Side-chain changes in a nanobody against 6-carboxy-5,6,7,8-tetrahydropterin synthase

The target is bacterial 6-carboxy-5,6,7,8-tetrahydropterin synthase.

Target sequence: MIIYKSFTFDSAHYLPEVQKGHKCGNMHGHTYSLKVFVSGEIDPVTCWFMDFEDLKNTINPVIARLDHQVLNEIEGLENPTTENVVIWIWNQIYSRLPELVKLELSETPGSGVIYEGR

Starting nanobody, numbered sequentially along its chain: ELQLVESGGGLVQAGGSLTVSCAASGFDITLAYMGWSRQAPGKERELVAAINGFGVISYADTVKGRFTISRDNAKNTLYLQMNSLKPEDTAMYYCAAKYRDVDAGDPSPKDYWGQGTQVTVSG

Predicted structure:
């Protein structure tokens, strides 16, 4: 069984050629939508589980590092494309969350990036 | 080599307390989904408590308020403090880990089990 939880965060980024100048003039803000997918069991006998509240409590600290931030100023997000943001999020949790299956990140409704650790 | 070794089981009177321990080697327990399962004779194994790599804790309803899972990261050791023990808590208690070695050639998560420690609650 795979379960997921959706998260949102509001973040901004700026164009690289203006990074030392008038950053506010070229600042772009987005409401990102993230889905985190985890396996709900290891095997039928042991019934390893993580409920939706556990998943929320696990992921919220990572979201807090992005929310209301200028992404370009975060180490590893100097070029904050949607693809690079989802990979950065993966790298914050993958080694400590072996139940992690997939991330989906959307910067605008109707399109997004799916990342499975490849 | 990855190993989980349980200890601290024994015989205890109903209403009493007992702590079981799980010493882990070969990996850092903060990088794993750690848990305690138990199996009574003739019953299926059940997960009673778990703690993930981010420290988020879950309990089975049958043990909530009576059992406390914790870990000592410096000793790489998982604990289960069992209070208000009942005869129904009599079981073999197993330490378990789901661990992904991110540097291995096969980075798929794998499950590891200890040998178990017996807890017997009399009276």
């Amino acid at each position: 069984m795979i379960i997921y939880k959706s998260f949102t965060f509001d973040s901004a980024h700026y164009l690289p050629e203006v990074q030392k100048g008038h950053k506010c003039g070229n600042m772009h803000g987005h409401t990102y939508s993230l889905k985190v997918f985890v396996s709900g069991e290891i095997d039928p006998v042991t019934c390893w589980f993580m409920d939706f509240e556990d998943l929320k409590n696990t992921i919220n600290p990572v979201i807090a590092r992005l929310d209301h931030q200028v992404l370009n100023e975060i180490e590893g997000l100097e070029n904050p494309t949607t693809e690079n943001v989802v990979i950065w999020i993966w790298n914050q949790i993958y080694s400590r969350l072996p139940e992690l299956v997939k991330l989906e990140l959307s910067e605008t409704p109707g399109s997004g990036v799916i990342y499975e650790g490849r | 080599e990855l190993q989980l070794v349980e200890s601290g089981g024994g015989l205890v009177q109903a209403g009493g307390s007992l702590t079981v321990s799980c010493a882990a080697s070969g990996f850092d327990i903060t990088l794993a989904y750690m848990g305690w399962s138990r199996q009574a004779p003739g019953k299926e194994r059940e997960l009673v408590a778990a703690i993930n790599g981010f420290g988020v804790i879950s309990y089975a309803d049958t043990v909530k308020g009576r059992f406390t899972i914790s870990r000592d990261n410096a000793k790489n050791t998982l604990y289960l403090q069992m209070n208000s023990l009942k005869p129904e808590d009599t079981a073999m208690y197993y330490c378990a880990a789901k661990y992904r070695d991110v540097d291995a050639g096969d980075p798929s998560p794998k499950d590891y089990w200890g040998q178990g420690t017996q807890v017997t609650v009399s009276g």

Every structure and binding outcome here is a prediction from a modeled interface, not a measurement.

The first variant changes the nanobody's asparagine 52 to threonine, isoleucine 57 to histidine and arginine 100 to leucine. It is predicted to bind far more weakly than the starting design, which remains the incumbent. In CDR2, Asn52 hydrogen-bonds to target Thr58, while Ile57 only grazes target Asp54. In CDR3, Arg100 hydrogen-bonds to the target backbone at Tyr94, Leu97, Pro98 and Leu100, which a leucine side chain cannot do. The variant cannot be placed reliably on the target, and no single change can be blamed.

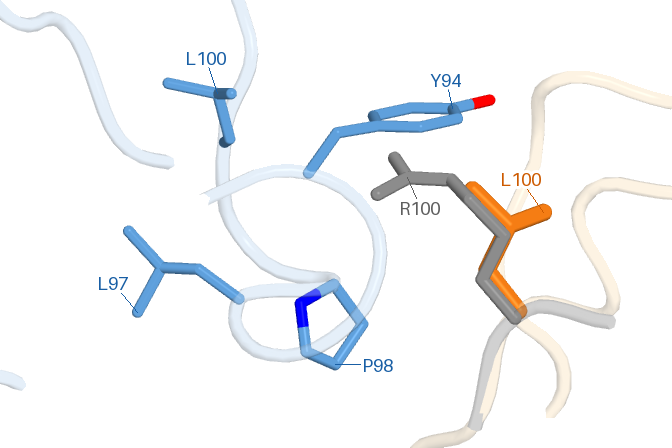
Arginine 100 to leucine, overlaid on the earlier pose, with the old side chain gray, the new one orange and target Tyr94, Leu97, Pro98 and Leu100 blue. Each close-up shows one of several predicted models, with close polar atoms joined by dashes; the text counts only contacts that most of the models share.

Next come glycine 35 to phenylalanine, serine 58 to tyrosine and lysine 98 to valine, one in each CDR. Together they are predicted to make the nanobody bind much more weakly. In the incumbent, Gly35 brushes target Trp48, Ser58 hydrogen-bonds to target Asp54, and Lys98 rests on target Pro98. The added rings may crowd the interface, but without a trustworthy model the cause stays open.

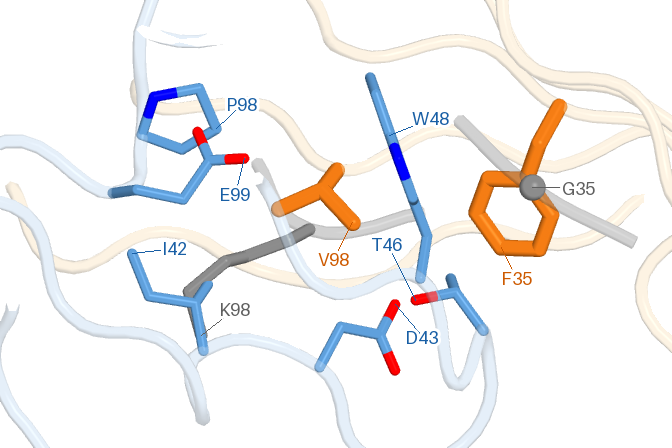
Lysine 98 to valine and glycine 35 to phenylalanine, with target residues including Trp48, Pro98 and Glu99.

Changing alanine 96 to valine in CDR3 leaves predicted binding about the same, so alanine stays. Ala96 lies against target Trp48, whereas the larger valine makes no consistent target contact. That small contact seems to contribute little.

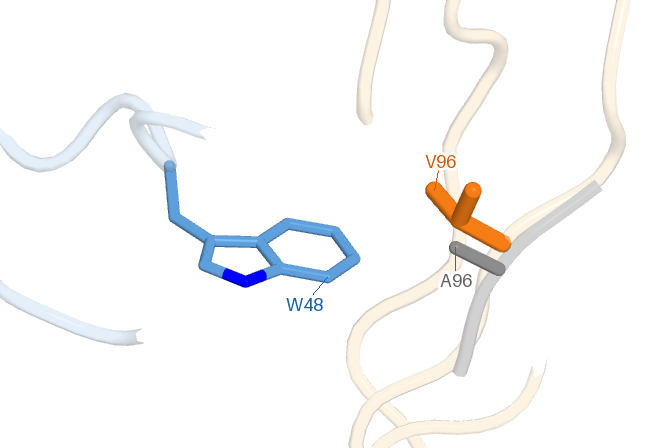
Alanine 96 to valine, with target Trp48.

With asparagine 52 to threonine alone, the nanobody is predicted to bind far more weakly. Asn52 touches target Met50 as well as bonding to target Thr58. The variant has no dependable pose, but threonine is shorter and branched, and plausibly cannot reach the same partner.

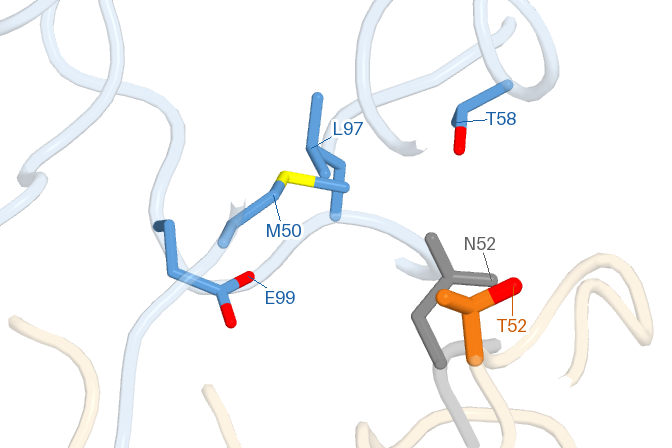
Asparagine 52 to threonine, with target Met50, Thr58, Leu97 and Glu99.

Lysine 98 to leucine gives a variant that is predicted to bind more tightly and becomes the incumbent. Where lysine meets only Pro98 on the target, leucine also reaches Trp48 and Glu99. A nonpolar side chain probably suits the tryptophan and proline rings better than a charged one. The gain comes even though binder Tyr33 loses its hydrogen bond, and binder Leu47 its packing, with target Phe49.

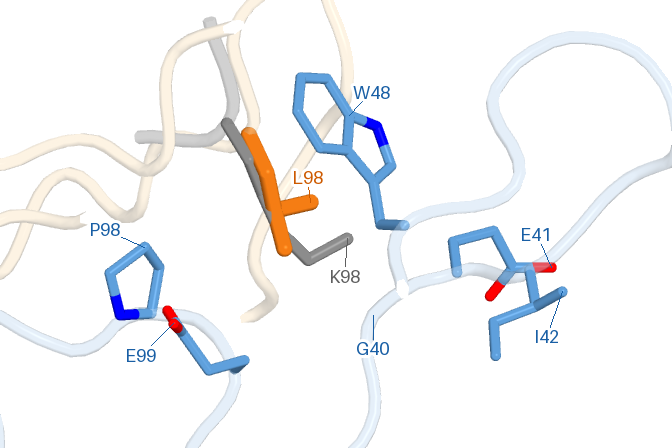
Lysine 98 to leucine, with target residues including Trp48, Pro98 and Glu99.

When glycine 53 changes to aspartate in CDR2, the nanobody is predicted to bind much more weakly. The backbone of Gly53 hydrogen-bonds to target Arg96. An acid near that arginine looks attractive, yet no convincing complex emerges. The loop may need glycine's small size or backbone freedom.

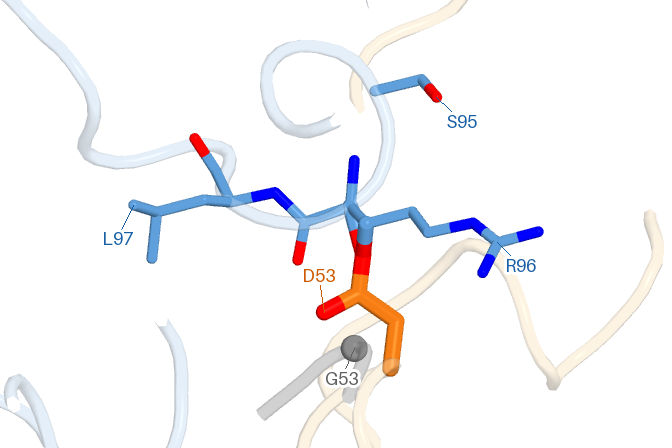
Glycine 53 to aspartate, with target Ser95, Arg96 and Leu97.

The variant with arginine 100 to glutamate is predicted to bind far more weakly. In the incumbent, Arg100 lies along target Tyr94 and Pro98 and bonds to the backbone of target Pro98 and Leu100. Glutamate cannot donate hydrogen bonds to carbonyl oxygens, which may be why the variant finds no reliable position.

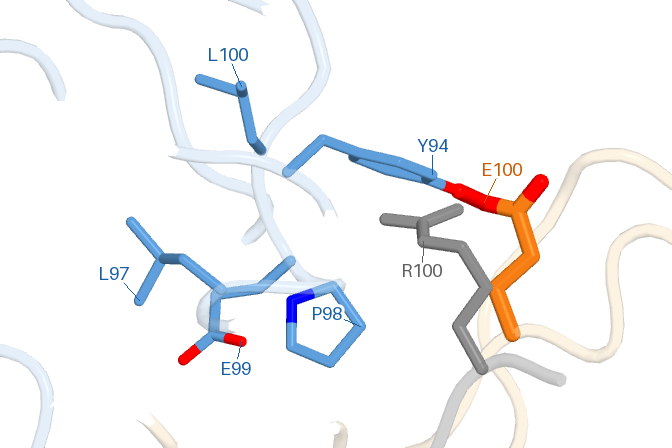
Arginine 100 to glutamate, with target residues including Tyr94, Pro98 and Leu100.

Changing serine 58 to histidine is predicted to make the nanobody bind more tightly, and His58 joins Leu98 in the incumbent. Histidine keeps serine's hydrogen bond to target Asp54 and also presses against that residue. The benefit likely comes from adding contact surface while preserving the polar interaction.

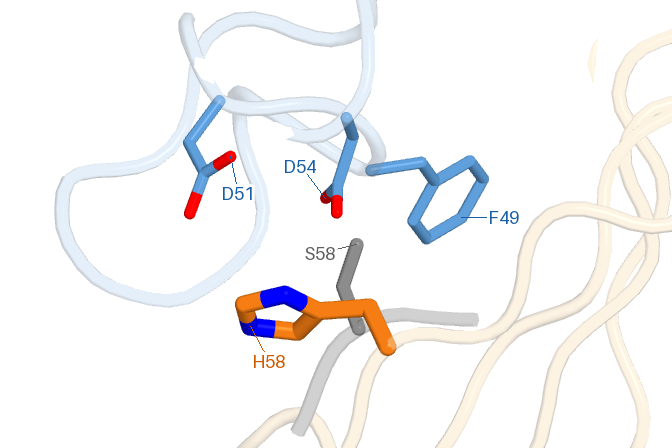
Serine 58 to histidine, with target Phe49, Asp51 and Asp54.

Phenylalanine 54 to leucine, in CDR2, is predicted to make little difference to binding and is not kept. Both side chains nestle among target Thr58, Ile93, Arg96 and Leu97, suggesting that this patch needs hydrophobic bulk but not necessarily a ring. New hydrogen bonds from binder Thr30 and Gly53 to target Arg96 bring no net gain.

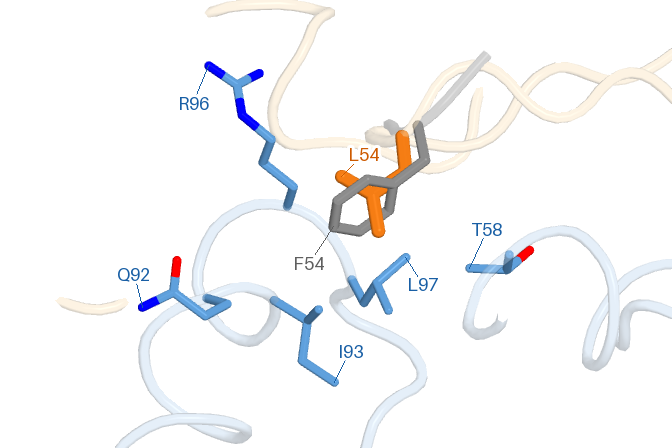
Phenylalanine 54 to leucine, with target residues including Thr58, Ile93, Arg96 and Leu97.

Another variant combines tyrosine 33 to arginine in CDR1 with glycine 105 to glutamate and aspartate 111 to leucine in CDR3. It is predicted to bind more tightly, and all three changes enter the incumbent. Like the tyrosine in the preceding incumbent, Arg33 bonds to the backbone of target Phe49, but it trades packing on target Phe49 and Glu99 for a salt bridge with target Asp54. Leu111 removes a negative charge near target Glu41 and settles against target Trp48, as binder Leu47 now does too. Position 105 makes no lasting contact either way, while binder Asn52 and Phe54 lose some packing. Better charge matching and coverage of the tryptophan are plausible causes, though this variant cannot separate them.

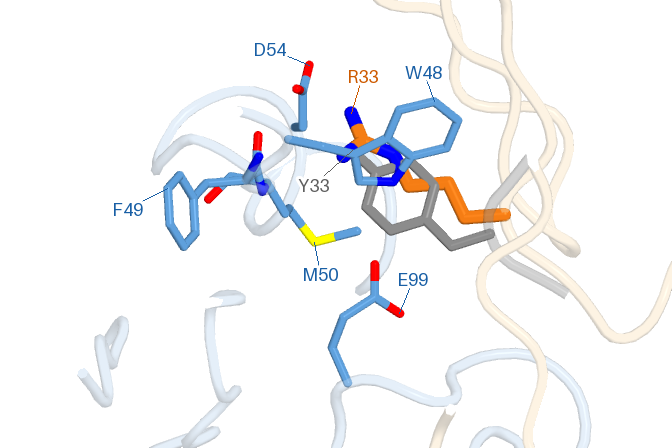
Tyrosine 33 to arginine, with target residues including Phe49, Asp54 and Glu99.

With glycine 53 to glutamate, alanine 96 to isoleucine and arginine 100 to histidine, the nanobody is predicted to bind far more weakly. In the incumbent, Gly53 skims target Arg96, Ala96 touches target Trp48, and Arg100 bonds to the target backbone. Histidine is probably too short to replace that arginine, but the pose is uncertain and either enlarged side chain could also contribute.

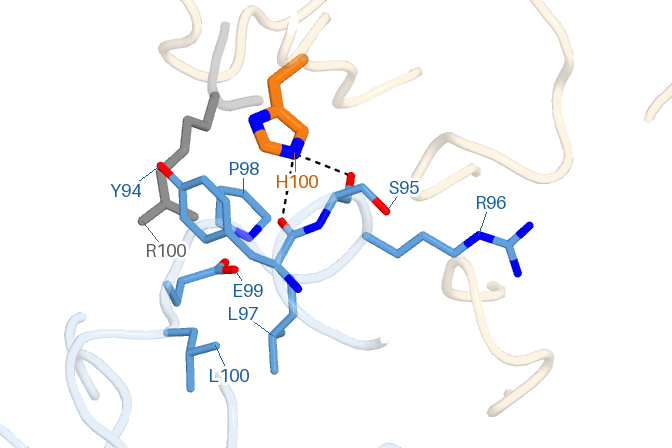
Arginine 100 to histidine, with target residues Tyr94 through Leu100.

After lysine 110 changes to tyrosine in CDR3, predicted binding is essentially unchanged, and the incumbent stands. Neither side chain engages the target consistently. Packing shifts elsewhere, including binder Leu47 and His58 meeting target Phe49, have no evident net effect.

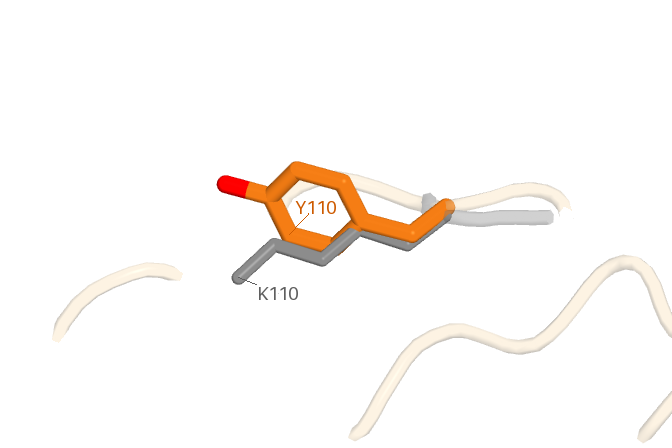
Lysine 110 to tyrosine, with no target residue near enough to be drawn.

Arginine 33 to phenylalanine yields a variant predicted to bind much more weakly. The ring rests on target Trp48, Phe49 and Glu99, but the hydrogen bond to the Phe49 backbone and the salt bridge to target Asp54 are gone. This single change suggests that packing alone cannot replace polar bonds here.

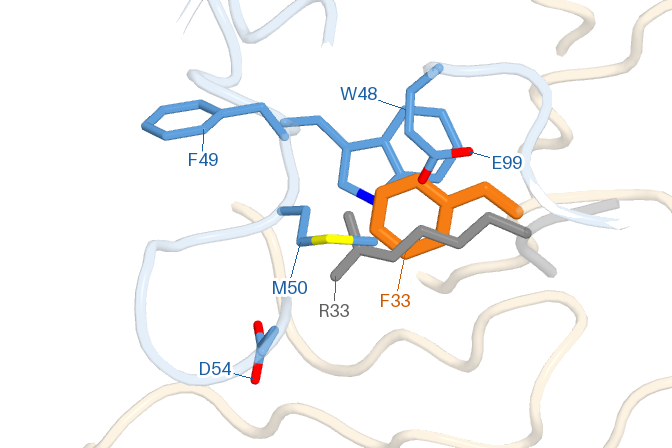
Arginine 33 to phenylalanine, with target residues including Trp48, Phe49, Asp54 and Glu99.

On its own, arginine 100 to leucine is predicted to make the nanobody bind far more weakly. Leucine still lies against target Tyr94 and Pro98 but forms none of arginine's hydrogen bonds, so those bonds appear to be what matters. A new salt bridge between binder Arg33 and target Glu99 does not compensate.

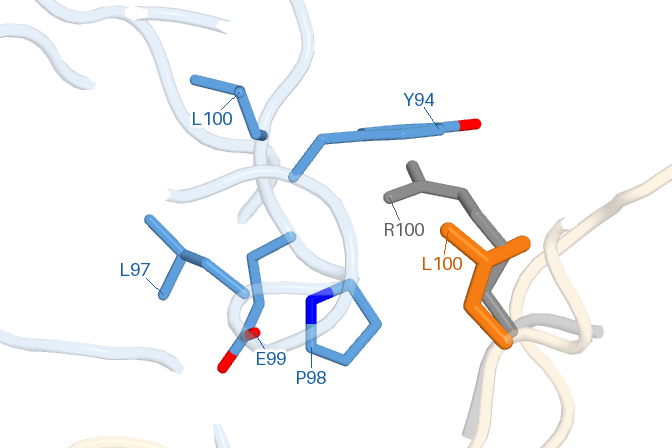
Arginine 100 to leucine, with target residues including Tyr94, Pro98 and Leu100.

A variant with arginine 33 to tyrosine, histidine 58 to arginine and leucine 111 to aspartate is predicted to bind much more weakly. Arg58 forms salt bridges with target Asp51 and Asp54. However, Tyr33 gives up its predecessor's salt bridge while keeping the backbone bond, and binder positions 111 and 47 both lose contact with target Trp48. The two reversions may outweigh the new bridges, though the effect of Arg58 alone is unknown.

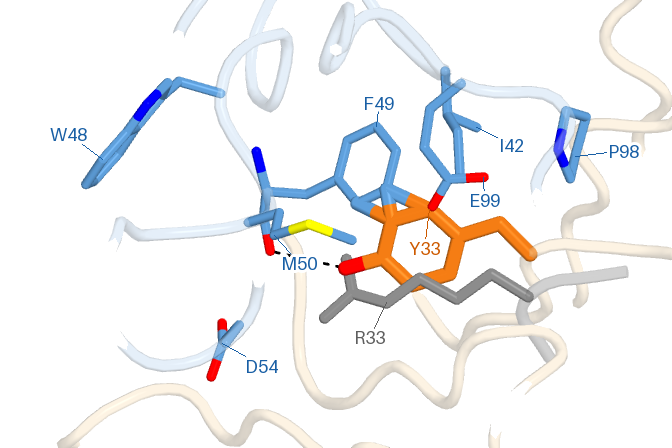
Arginine 33 to tyrosine, with target residues including Ile42, Phe49, Asp54 and Glu99.

The best design carries Arg33, His58, Leu98, Glu105 and Leu111. It is predicted to bind far more tightly than the starting nanobody, and its interface is modeled with confidence.

Final sequence: ELQLVESGGGLVQAGGSLTVSCAASGFDITLARMGWSRQAPGKERELVAAINGFGVIHYADTVKGRFTISRDNAKNTLYLQMNSLKPEDTAMYYCAALYRDVDAEDPSPKLYWGQGTQVTVSG

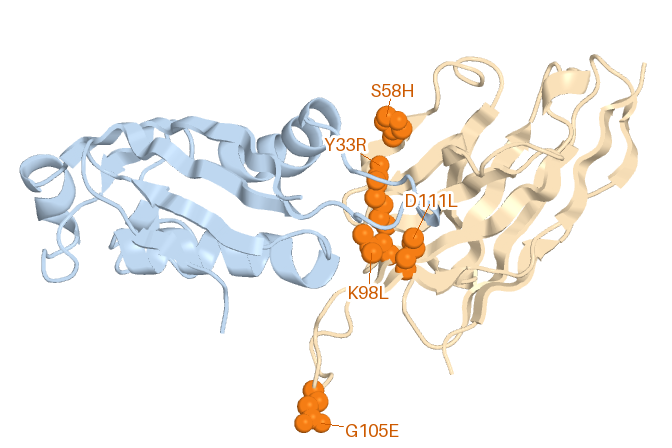
The final complex, with the target pale blue, the binder pale orange and side chains that differ from the start as orange spheres.

Against this target, the predictions favor well-placed hydrogen-bond donors supported by nonpolar packing. Binder Arg100 bonds to the target backbone around Pro98, Arg33 reaches both the backbone of target Phe49 and the charge of target Asp54, His58 engages that same aspartate, and Asn52 bonds to target Thr58. Leucine is favored at binder position 98, against target Pro98, and either phenylalanine or leucine serves at 54, beside target Ile93. Leu111 on target Trp48 looks useful, but neither it nor Glu105 is tested alone. The predictions argue against replacing binder Arg100, shortening Asn52 to threonine, putting an acid in place of Gly53, or trading the polar bonds of Arg33 for a purely hydrophobic ring.